# Designing an antibody against 2-oxoglutarate ferredoxin oxidoreductase subunit delta

This site poses a mixed chemical problem: a binder must cover exposed hydrophobic side chains while satisfying the acidic groups beside them. The target is the bacterial 2-oxoglutarate ferredoxin oxidoreductase subunit delta, and the binder is an antibody Fv. All structures and effects on binding here are computed from predicted complexes, not measured.

Target sequence: MAKVSILEKYCKSCGLCIDVCPKKLLEIGDKSNQKGYFTVICKDQDKCTGCALCGMVCPDVAIEVYK

Starting design: VH: QVQLVQSGAEVKKPGSSVKVSCKASGGTFSGLVISWVRQAPGQGLEWMGRIIPFFGIANYAQKFQGRVTITADESTSTAYMELSSLRSEDTAVYYCASDDDRFHGRYYDLAIWGQGTMVTVSS VL: DIQMTQSPSSLSASVGDRVTITCRASQGIKNYLAWYQQKPGKAPKLLIYDASNLQTGVPSRFSGSGSGTDFTFTISSLQPEDIATYYCQQSYKRPLTFGGGTKVEIK

Predicted starting complex, target first:
């Protein structure tokens, strides 16, 4: 079972991970981190395949993917 | 300092295709996200899609899905937009544009623009 | 798609006037809004990002405010070189969408 974890304090809301997700599981969430960025969330962890494209594209290394 | 230089103007017949190039220079191509935006004469701006060149992953506006293909060639630092099944209403200036790439993680786009490519579709 | 409604479509003002342009989103976009200036025959130029942040090299007479659905762009003291069309653009959801533009002229 795959899982995607967003390290909220590092996320700067660039949206690249949203673009690359083949299952379109990522979106901008409603909560901001302490630096004022609305952090990304995964809307359905059960559909994650663990491909890690989101983690590879993140310029802030804010995403971890577990299989 | 990245600069985007586009290919020259084109005149096309309806039903044909056009492929516009966008060459990046003066910076790192692999860190860019390239968008394509068009503007019909006297009209506003319309986003067509974008590509993350390093991964070769593109996303398109639904309006253009099936007619537009956006690609990138890392070895030449060039992005391409191909629009097929051209109609007269596709007559527009086509721009490539990029975000400021310094690993900012910001959700602002289009800080850097190419000069535009006029595509005219007429019989 | 998120529609961006920009008003007015055009305006005419004197040098030194305060100019205000509004932009309304059809759904909430948080602060994911940019403002662009476009002069005839030129590509657009980014002025404001994240609703209120001034892009590097942009004069301080330009400003932006708002969040959610209602946004405002202001030129505090209009200059002759500010004759242009101004566009808002949301970057909250794909497709990225622009307002219809506001043409600003000098009386």
């Amino acid at each position: 079972m795959a899982k995607v974890s967003i390290l909220e304090k590092y996320c700067k809301s660039c949206g690249l991970c949203i673009d690359v997700c083949p299952k379109k599981l990522l979106e901008i969430g409603d909560k901001s981190n302490q630096k004022g960025y609305f952090t990304v969330i995964c809307k359905d962890q059960d559909k994650c395949t663990g491909c890690a494209l989101c983690g590879m594209v993140c310029p802030d290394v804010a995403i971890e993917v577990y299989k | 300092q990245v600069q985007l230089v586009q290919s020259g103007a084109e005149v096309k017949k309806p039903g044909s295709s056009v492929k516009v190039s966008c060459k990046a220079s003066g910076g790192t191509f692999s860190g860019l996200v390239i968008s394509w935006v068009r503007q019909a004469p006297g009209q506003g701006l319309e986003w067509m899609g974008r590509i993350i060149p390093f991964f070769g992953i593109a996303n398109y506006a639904q309006k253009f899905q099936g007619r537009v293909t956006i690609t990138a060639d890392e070895s030449t630092s060039t992005a391409y937009m191909e629009l097929s099944s051209l109609r007269s209403e596709d007559t527009a200036v086509y721009y490539c544009a990029s975000d400021d790439d310094r690993f900012h993680g910001r959700y602002y786009d289009l800080a850097i623009w190419g000069q535009g490519t006029m595509v005219t579709v007429s019989s | 798609d998120i529609q961006m409604t920009q008003s007015p479509s055009s305006l005419s003002a004197s040098v030194g006037d305060r100019v205000t342009i509004t932009c309304r989103a059809s759904q909430g976009i948080k602060n994911y809004l940019a403002w662009y200036q476009q002069k005839p025959g030129k590509a657009p130029k980014l002025l404001i990002y994240d609703a209120s942040n001034l892009q590097t090299g942009v004069p301080s007479r330009f400003s932006g405010s708002g969040s959610g659905t209602d946004f405002t762009f202001t030129i505090s003291s209009l200059q002759p070189e500010d004759i242009a069309t101004y566009y808002c653009q949301q970057s909250y959801k794909r497709p990225l969408t622009f307002g219809g533009g506001t043409k600003v002229e000098i009386k």

H: and L: mark the antibody's heavy and light chains, each numbered sequentially. Residues without a prefix belong to the target.

At the start, H:I52, H:F55 and H:I57 cover helical residues L16, V20, M56 and V57. H:R50 and L:R94 form salt bridges with D19, and L:K30 forms one with D30. L:Y32 and L:Y92 rest against strand residue I28.

## Variant 1: L:Y92→W and L:R94→H

What do these CDR-L3 changes do?

Result: The variant is predicted to bind worse. It has no reliable placement, so its contacts are unknown. L:Y92 lay against I28 and L:R94 paired with D19. Histidine, shorter and mostly neutral, is probably a poor substitute in that pair, though tryptophan's bulk may also matter.

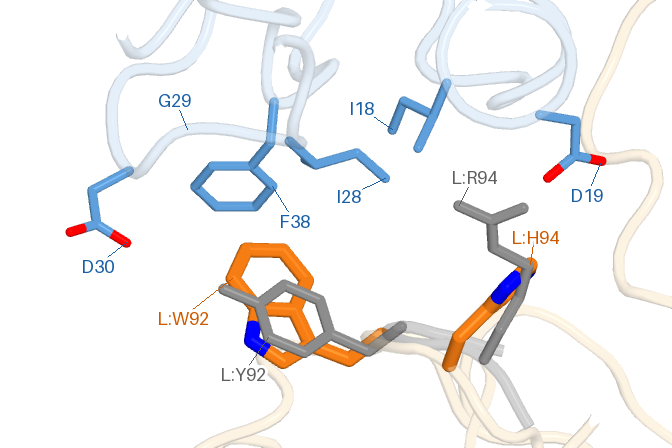
L:Y92→W and L:R94→H near D19 and I28, with old side chains gray, new ones orange and target residues blue, as in every close-up. In every panel, a dashed line is a polar contact in that particular model; the description keeps to bonds found in a majority of the models.

## Variant 2: H:V33→M, H:Y107→W and L:Y32→F

How does this trio compare with the start?

Result: It performs about equally in silico and is not kept. H:M33 reaches L16, which valine only grazed, and H:W107 keeps C14 while trading G15 for L16. L:F32 loses tyrosine's hydrogen bond to S13 and its contact with F38, but packs against S13 and I28. Gains and losses may cancel.

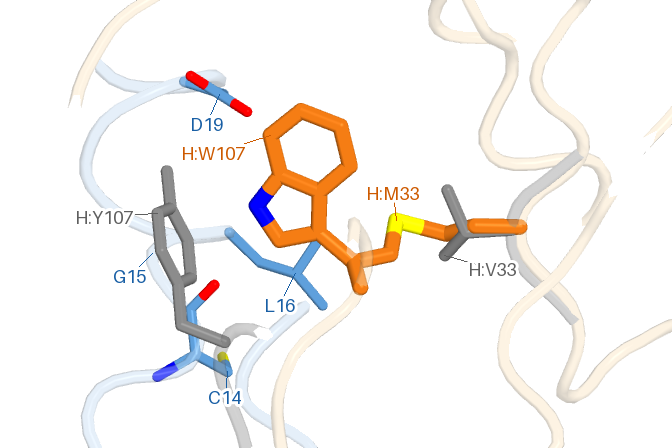
H:Y107→W and H:V33→M near C14 and L16, with the old binder laid onto the new pose.

## Variant 3: H:Y107→F and L:Y32→D

What follows from replacing these tyrosines?

Result: The pair is predicted to destabilize the complex. No dependable pose emerges. H:Y107 covered C14 and G15, while L:Y32 lay against I28 and F38. A carboxylate beside those hydrophobic side chains is the likelier problem, though it is not tested alone.

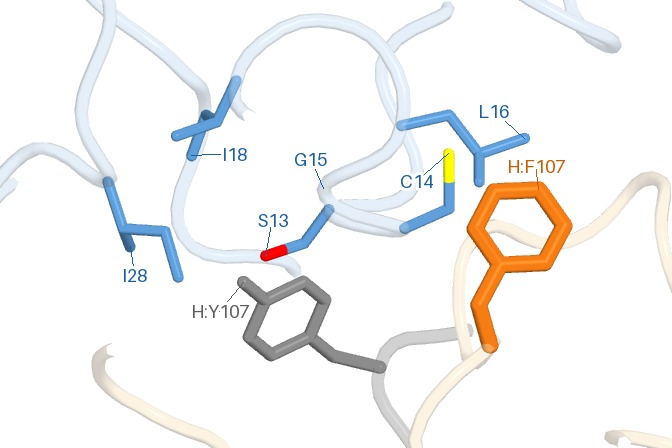
H:Y107→F near C14 and G15, with the variant laid onto the earlier design's pose.

## Variant 4: H:Y108→L

What does leucine do here in CDR-H3?

Result: This variant outperforms the start in silico and becomes the best design so far. The tyrosine had no consistent contact, and leucine only brushes C14. However, H:R106 gains a hydrogen bond to the S13 backbone and packs against Y37, while L:K30 leaves I28. The smaller side chain may help indirectly, by letting the loop settle.

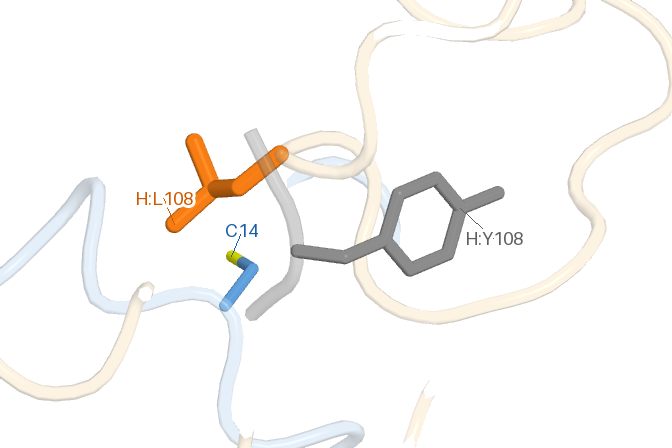
H:Y108→L beside C14.

## Variant 5: H:F55→V and L:Y32→F

How do these CDR-H2 and CDR-L1 changes fare?

Result: The variant is predicted to bind better, and both changes carry forward. H:V55 keeps V57 but gives up M56, and nearby H:I57 gains L53. L:F32 still packs against S13, I28 and F38, without tyrosine's hydrogen bonds to S13 and the F38 backbone. The ring therefore seems more important than the hydroxyl, although neither change can be credited alone.

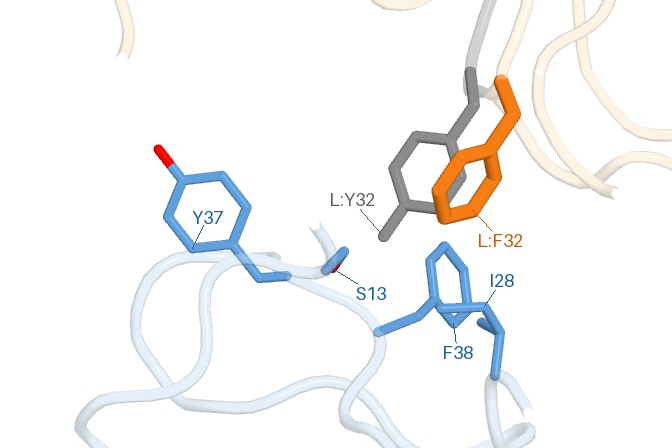
L:Y32→F among S13, I28 and F38.

## Variant 6: L:K30→R and L:Y92→I

What comes of this light-chain pair?

Result: It underperforms the best design so far in silico. L:R30 preserves the D30 salt bridge and F38 contact, and adds a hydrogen bond to the G29 backbone. L:I92 loses tyrosine's contact with I28, and H:N59 loses a hydrogen bond to the D19 backbone. Those losses plausibly outweigh the gain.

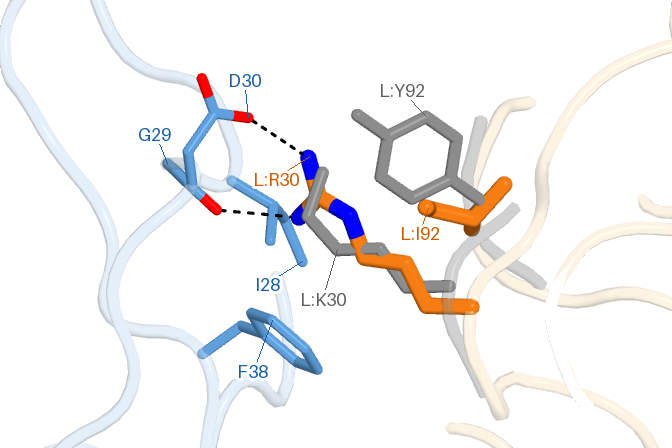
L:K30→R and L:Y92→I near I28, G29 and D30.

## Variant 7: H:I52→T and H:D109→G

What happens with smaller residues in CDR-H2 and CDR-H3?

Result: The prediction is for worse binding. Isoleucine packed against L16, whereas H:T52 only skims L16, V20 and V57. Position H:109 makes no lasting contact either way, yet its neighbours H:Y107 and H:L108 lose packing. Glycine may loosen CDR-H3.

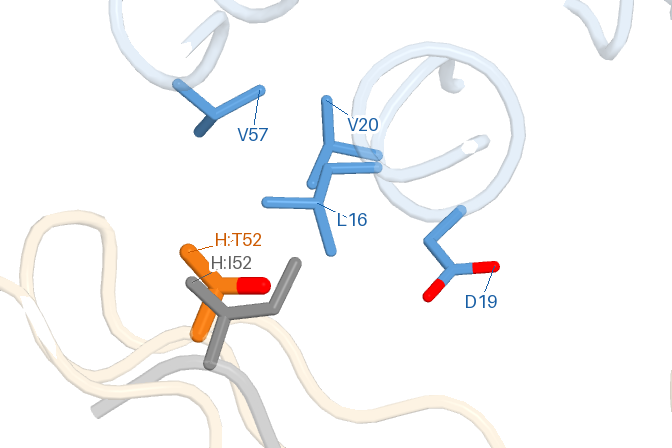
H:I52→T near L16, V20 and V57.

## Variant 8: H:G105→N and H:Y107→T

How does the design respond to these polar CDR-H3 residues?

Result: Predicted binding is essentially unchanged, and neither change is kept. H:N105 loses glycine's faint contacts with C14 and P59. H:T107 merely grazes C14, where tyrosine covered L16 and P59. The contacts do not explain why these losses cost so little.

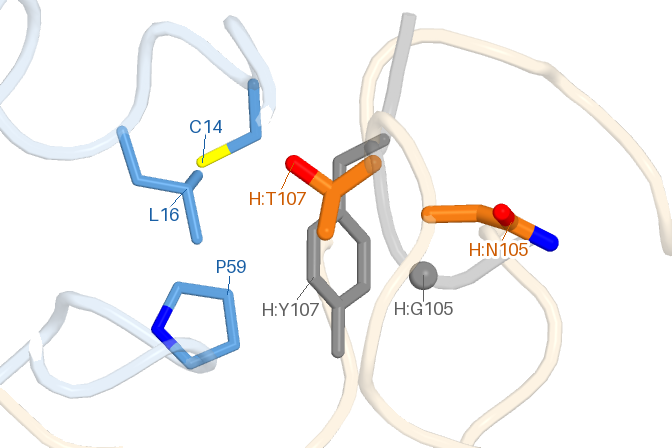
H:Y107→T and H:G105→N near C14, L16 and P59.

## Variant 9: H:V33→A, H:I52→T and H:L108→D

What is the effect of changing each heavy-chain CDR?

Result: The changes are predicted to destabilize the complex. H:A33 largely withdraws from L16, and H:T52 moves from L16 to V20 and V57. H:D108 loses most of the contact leucine now makes with C14, while H:R106 releases K12 and Y37. A charge beside C14 may be unfavorable, but the causes cannot be separated.

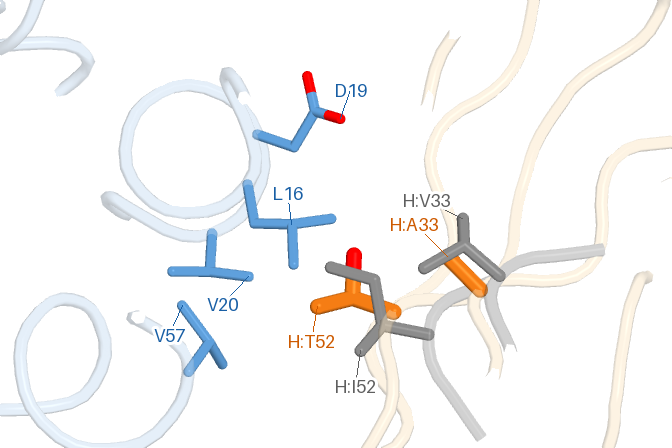
H:I52→T and H:V33→A near L16, V20 and V57.

## Variant 10: H:G105→W and L:F32→V

What if one side chain grows and another shrinks?

Result: The variant is predicted to bind far worse. H:W105 leaves glycine's spot near C14 and P59 for K12, which H:R106 releases. L:V32 loses the ring's packing against S13, I28 and F38. Valine is probably too short for that patch, and tryptophan may also disturb CDR-H3.

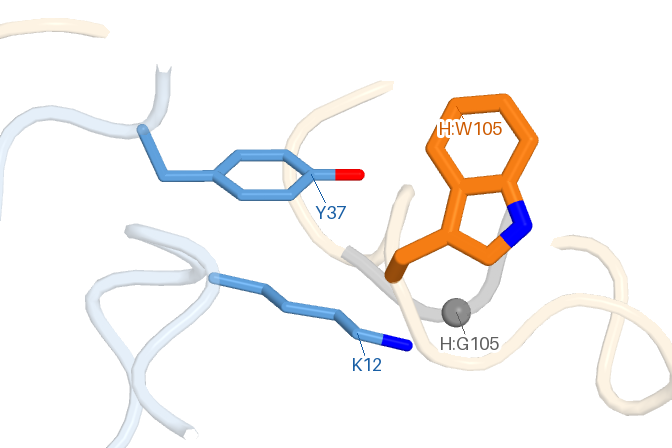
H:G105→W near K12 and Y37.

## Variant 11: H:G31→R, H:I52→T and H:F54→L

How do these CDR-H1 and CDR-H2 changes fare?

Result: Together they are predicted to stabilize the complex, and all carry forward. H:R31, like glycine, has no consistent contact. H:T52 shifts from L16 to V20, H:L54 keeps V57, and H:V55 gains V20 and L53 as H:I57 leaves L53. Smaller side chains may seat CDR-H2 better against the helices. H:T52 also appears in variants 7 and 9, so its value seems to depend on context.

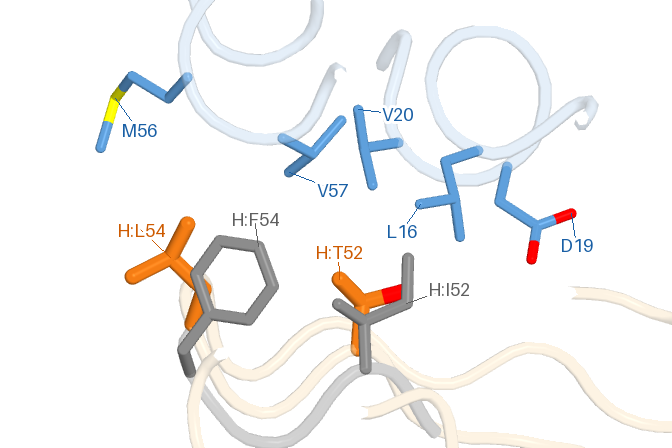
H:I52→T and H:F54→L near L16, V20 and V57.

## Variant 12: H:L108→F, L:K30→G and L:Y92→E

What does this combination across both chains do?

Result: It underperforms by a wide margin in silico. Its position on the target is too uncertain to read contacts. Glycine cannot supply the D30 salt bridge, and glutamate replaces the ring beside I28 with a charge. H:F108 also restores aromatic bulk where leucine grazed C14. Any of these could contribute.

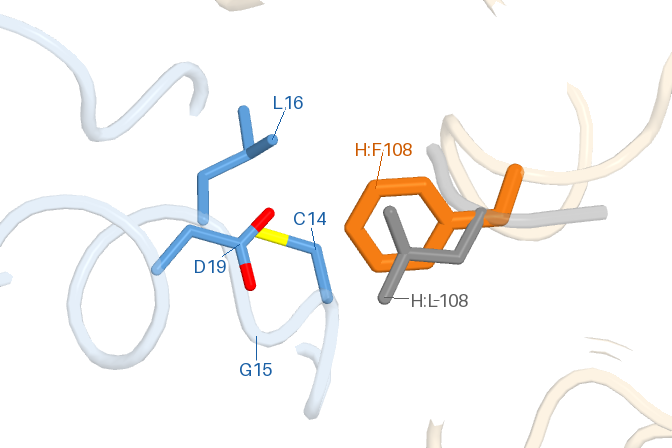
H:L108→F near C14, G15 and L16.

## Variant 13: H:F29→S and H:V33→A

What follows from trimming CDR-H1?

Result: Binding is predicted to be better, and this becomes the best design so far. H:29 has no stable contact before or after, and H:A33 retains little of valine's contact with L16. Instead, H:L32 packs against L16 and P59, while H:Y107 leaves L16 and hydrogen-bonds to D60. The loop may have rearranged, though variant 9 shows that H:A33 does not guarantee a gain.

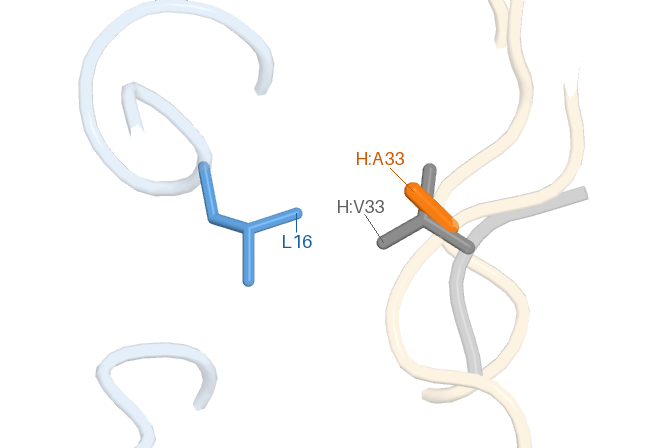
H:V33→A beside L16.

## Variant 14: H:R106→S and H:Y107→G

What follows from trimming CDR-H3?

Result: The pair is predicted to destabilize the complex greatly. H:S106 grazes only S13, where arginine also brushed K12 and Y37. H:G107 loses P59 and the D60 hydrogen bond, and scarcely reaches C14. The binder shifts, suggesting that these side chains together help position it.

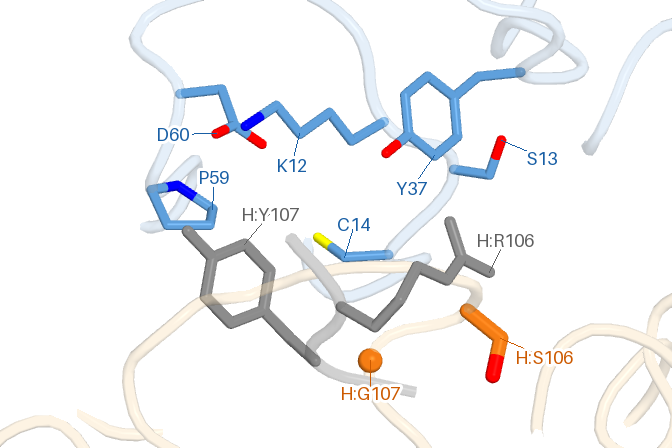
H:Y107→G and H:R106→S near K12, S13, Y37, P59 and D60.

## Variant 15: H:I57→V and H:R106→S

How does this CDR-H2 and CDR-H3 pair compare?

Result: It is predicted to bind worse. H:V57 keeps the V20 contact. H:S106 brushes S13 and C14 but no longer K12 or Y37, and H:Y107 loses its bond to D60. Both variants with H:S106 underperform, so arginine may matter more than its light contacts suggest.

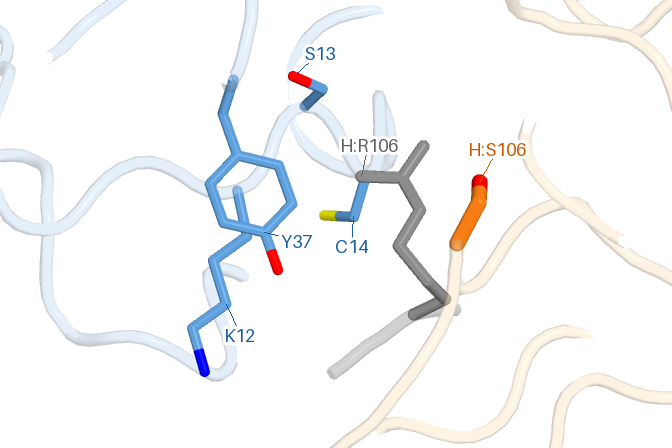
H:R106→S near K12, S13, C14 and Y37.

## Variant 16: H:L32→Y and H:Y107→G

What if CDR-H1 gains a tyrosine and CDR-H3 loses one?

Result: The variant roughly matches the best design so far in silico and is not kept. H:Y32 loses P59 and only skims L16. H:G107 again gives up P59 and D60. Meanwhile H:R31 packs against V57 and P59 and hydrogen-bonds to the M56 backbone, which may compensate.

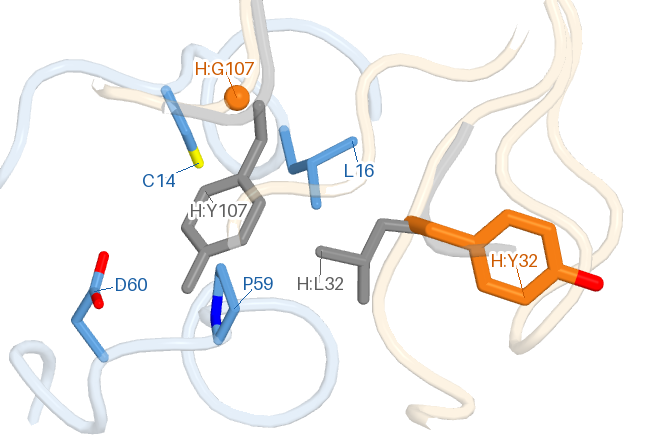
H:Y107→G and H:L32→Y near C14, L16, P59 and D60.

## The final design

Variant 13 is the best overall, with a confidently modelled interface, and is predicted to bind far better than the start. It carries H:F29→S, H:G31→R, H:V33→A, H:I52→T, H:F54→L, H:F55→V, H:Y108→L and L:Y32→F.

Final sequence: VH: QVQLVQSGAEVKKPGSSVKVSCKASGGTSSRLAISWVRQAPGQGLEWMGRITPLVGIANYAQKFQGRVTITADESTSTAYMELSSLRSEDTAVYYCASDDDRFHGRYLDLAIWGQGTMVTVSS VL: DIQMTQSPSSLSASVGDRVTITCRASQGIKNFLAWYQQKPGKAPKLLIYDASNLQTGVPSRFSGSGSGTDFTFTISSLQPEDIATYYCQQSYKRPLTFGGGTKVEIK

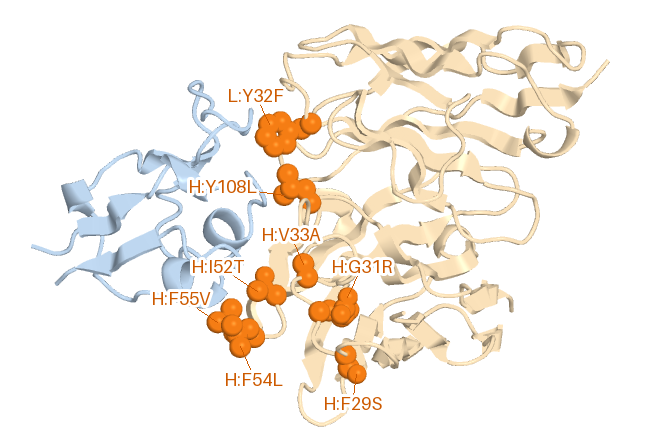
The final complex, with the target pale blue, the binder pale orange and side chains that differ from the start as orange spheres.

## What this target wants from a binder

The predictions favor compact, mostly nonpolar side chains on the helices: H:T52, H:L54, H:V55 and H:I57 cover V20, L53 and V57, while H:L32 covers L16 and P59. They favor aromatic rings beside I28, namely L:F32 and L:Y92. The favored designs all retain positive partners for the acids, H:R50 and L:R94 for D19 and L:K30 for D30.

In CDR-H3, the predictions favor leucine at H:108, against C14 and G15, and arginine at H:106. H:Y107 contacts C14, P59 and D60 but is replaceable in some combinations.

They disfavor small or acidic residues at L:32, replacing L:Y92, aromatic or acidic residues at H:108, and trimming H:106 and H:107 together. Most of these lessons come from combined changes, so they are less certain for any single position.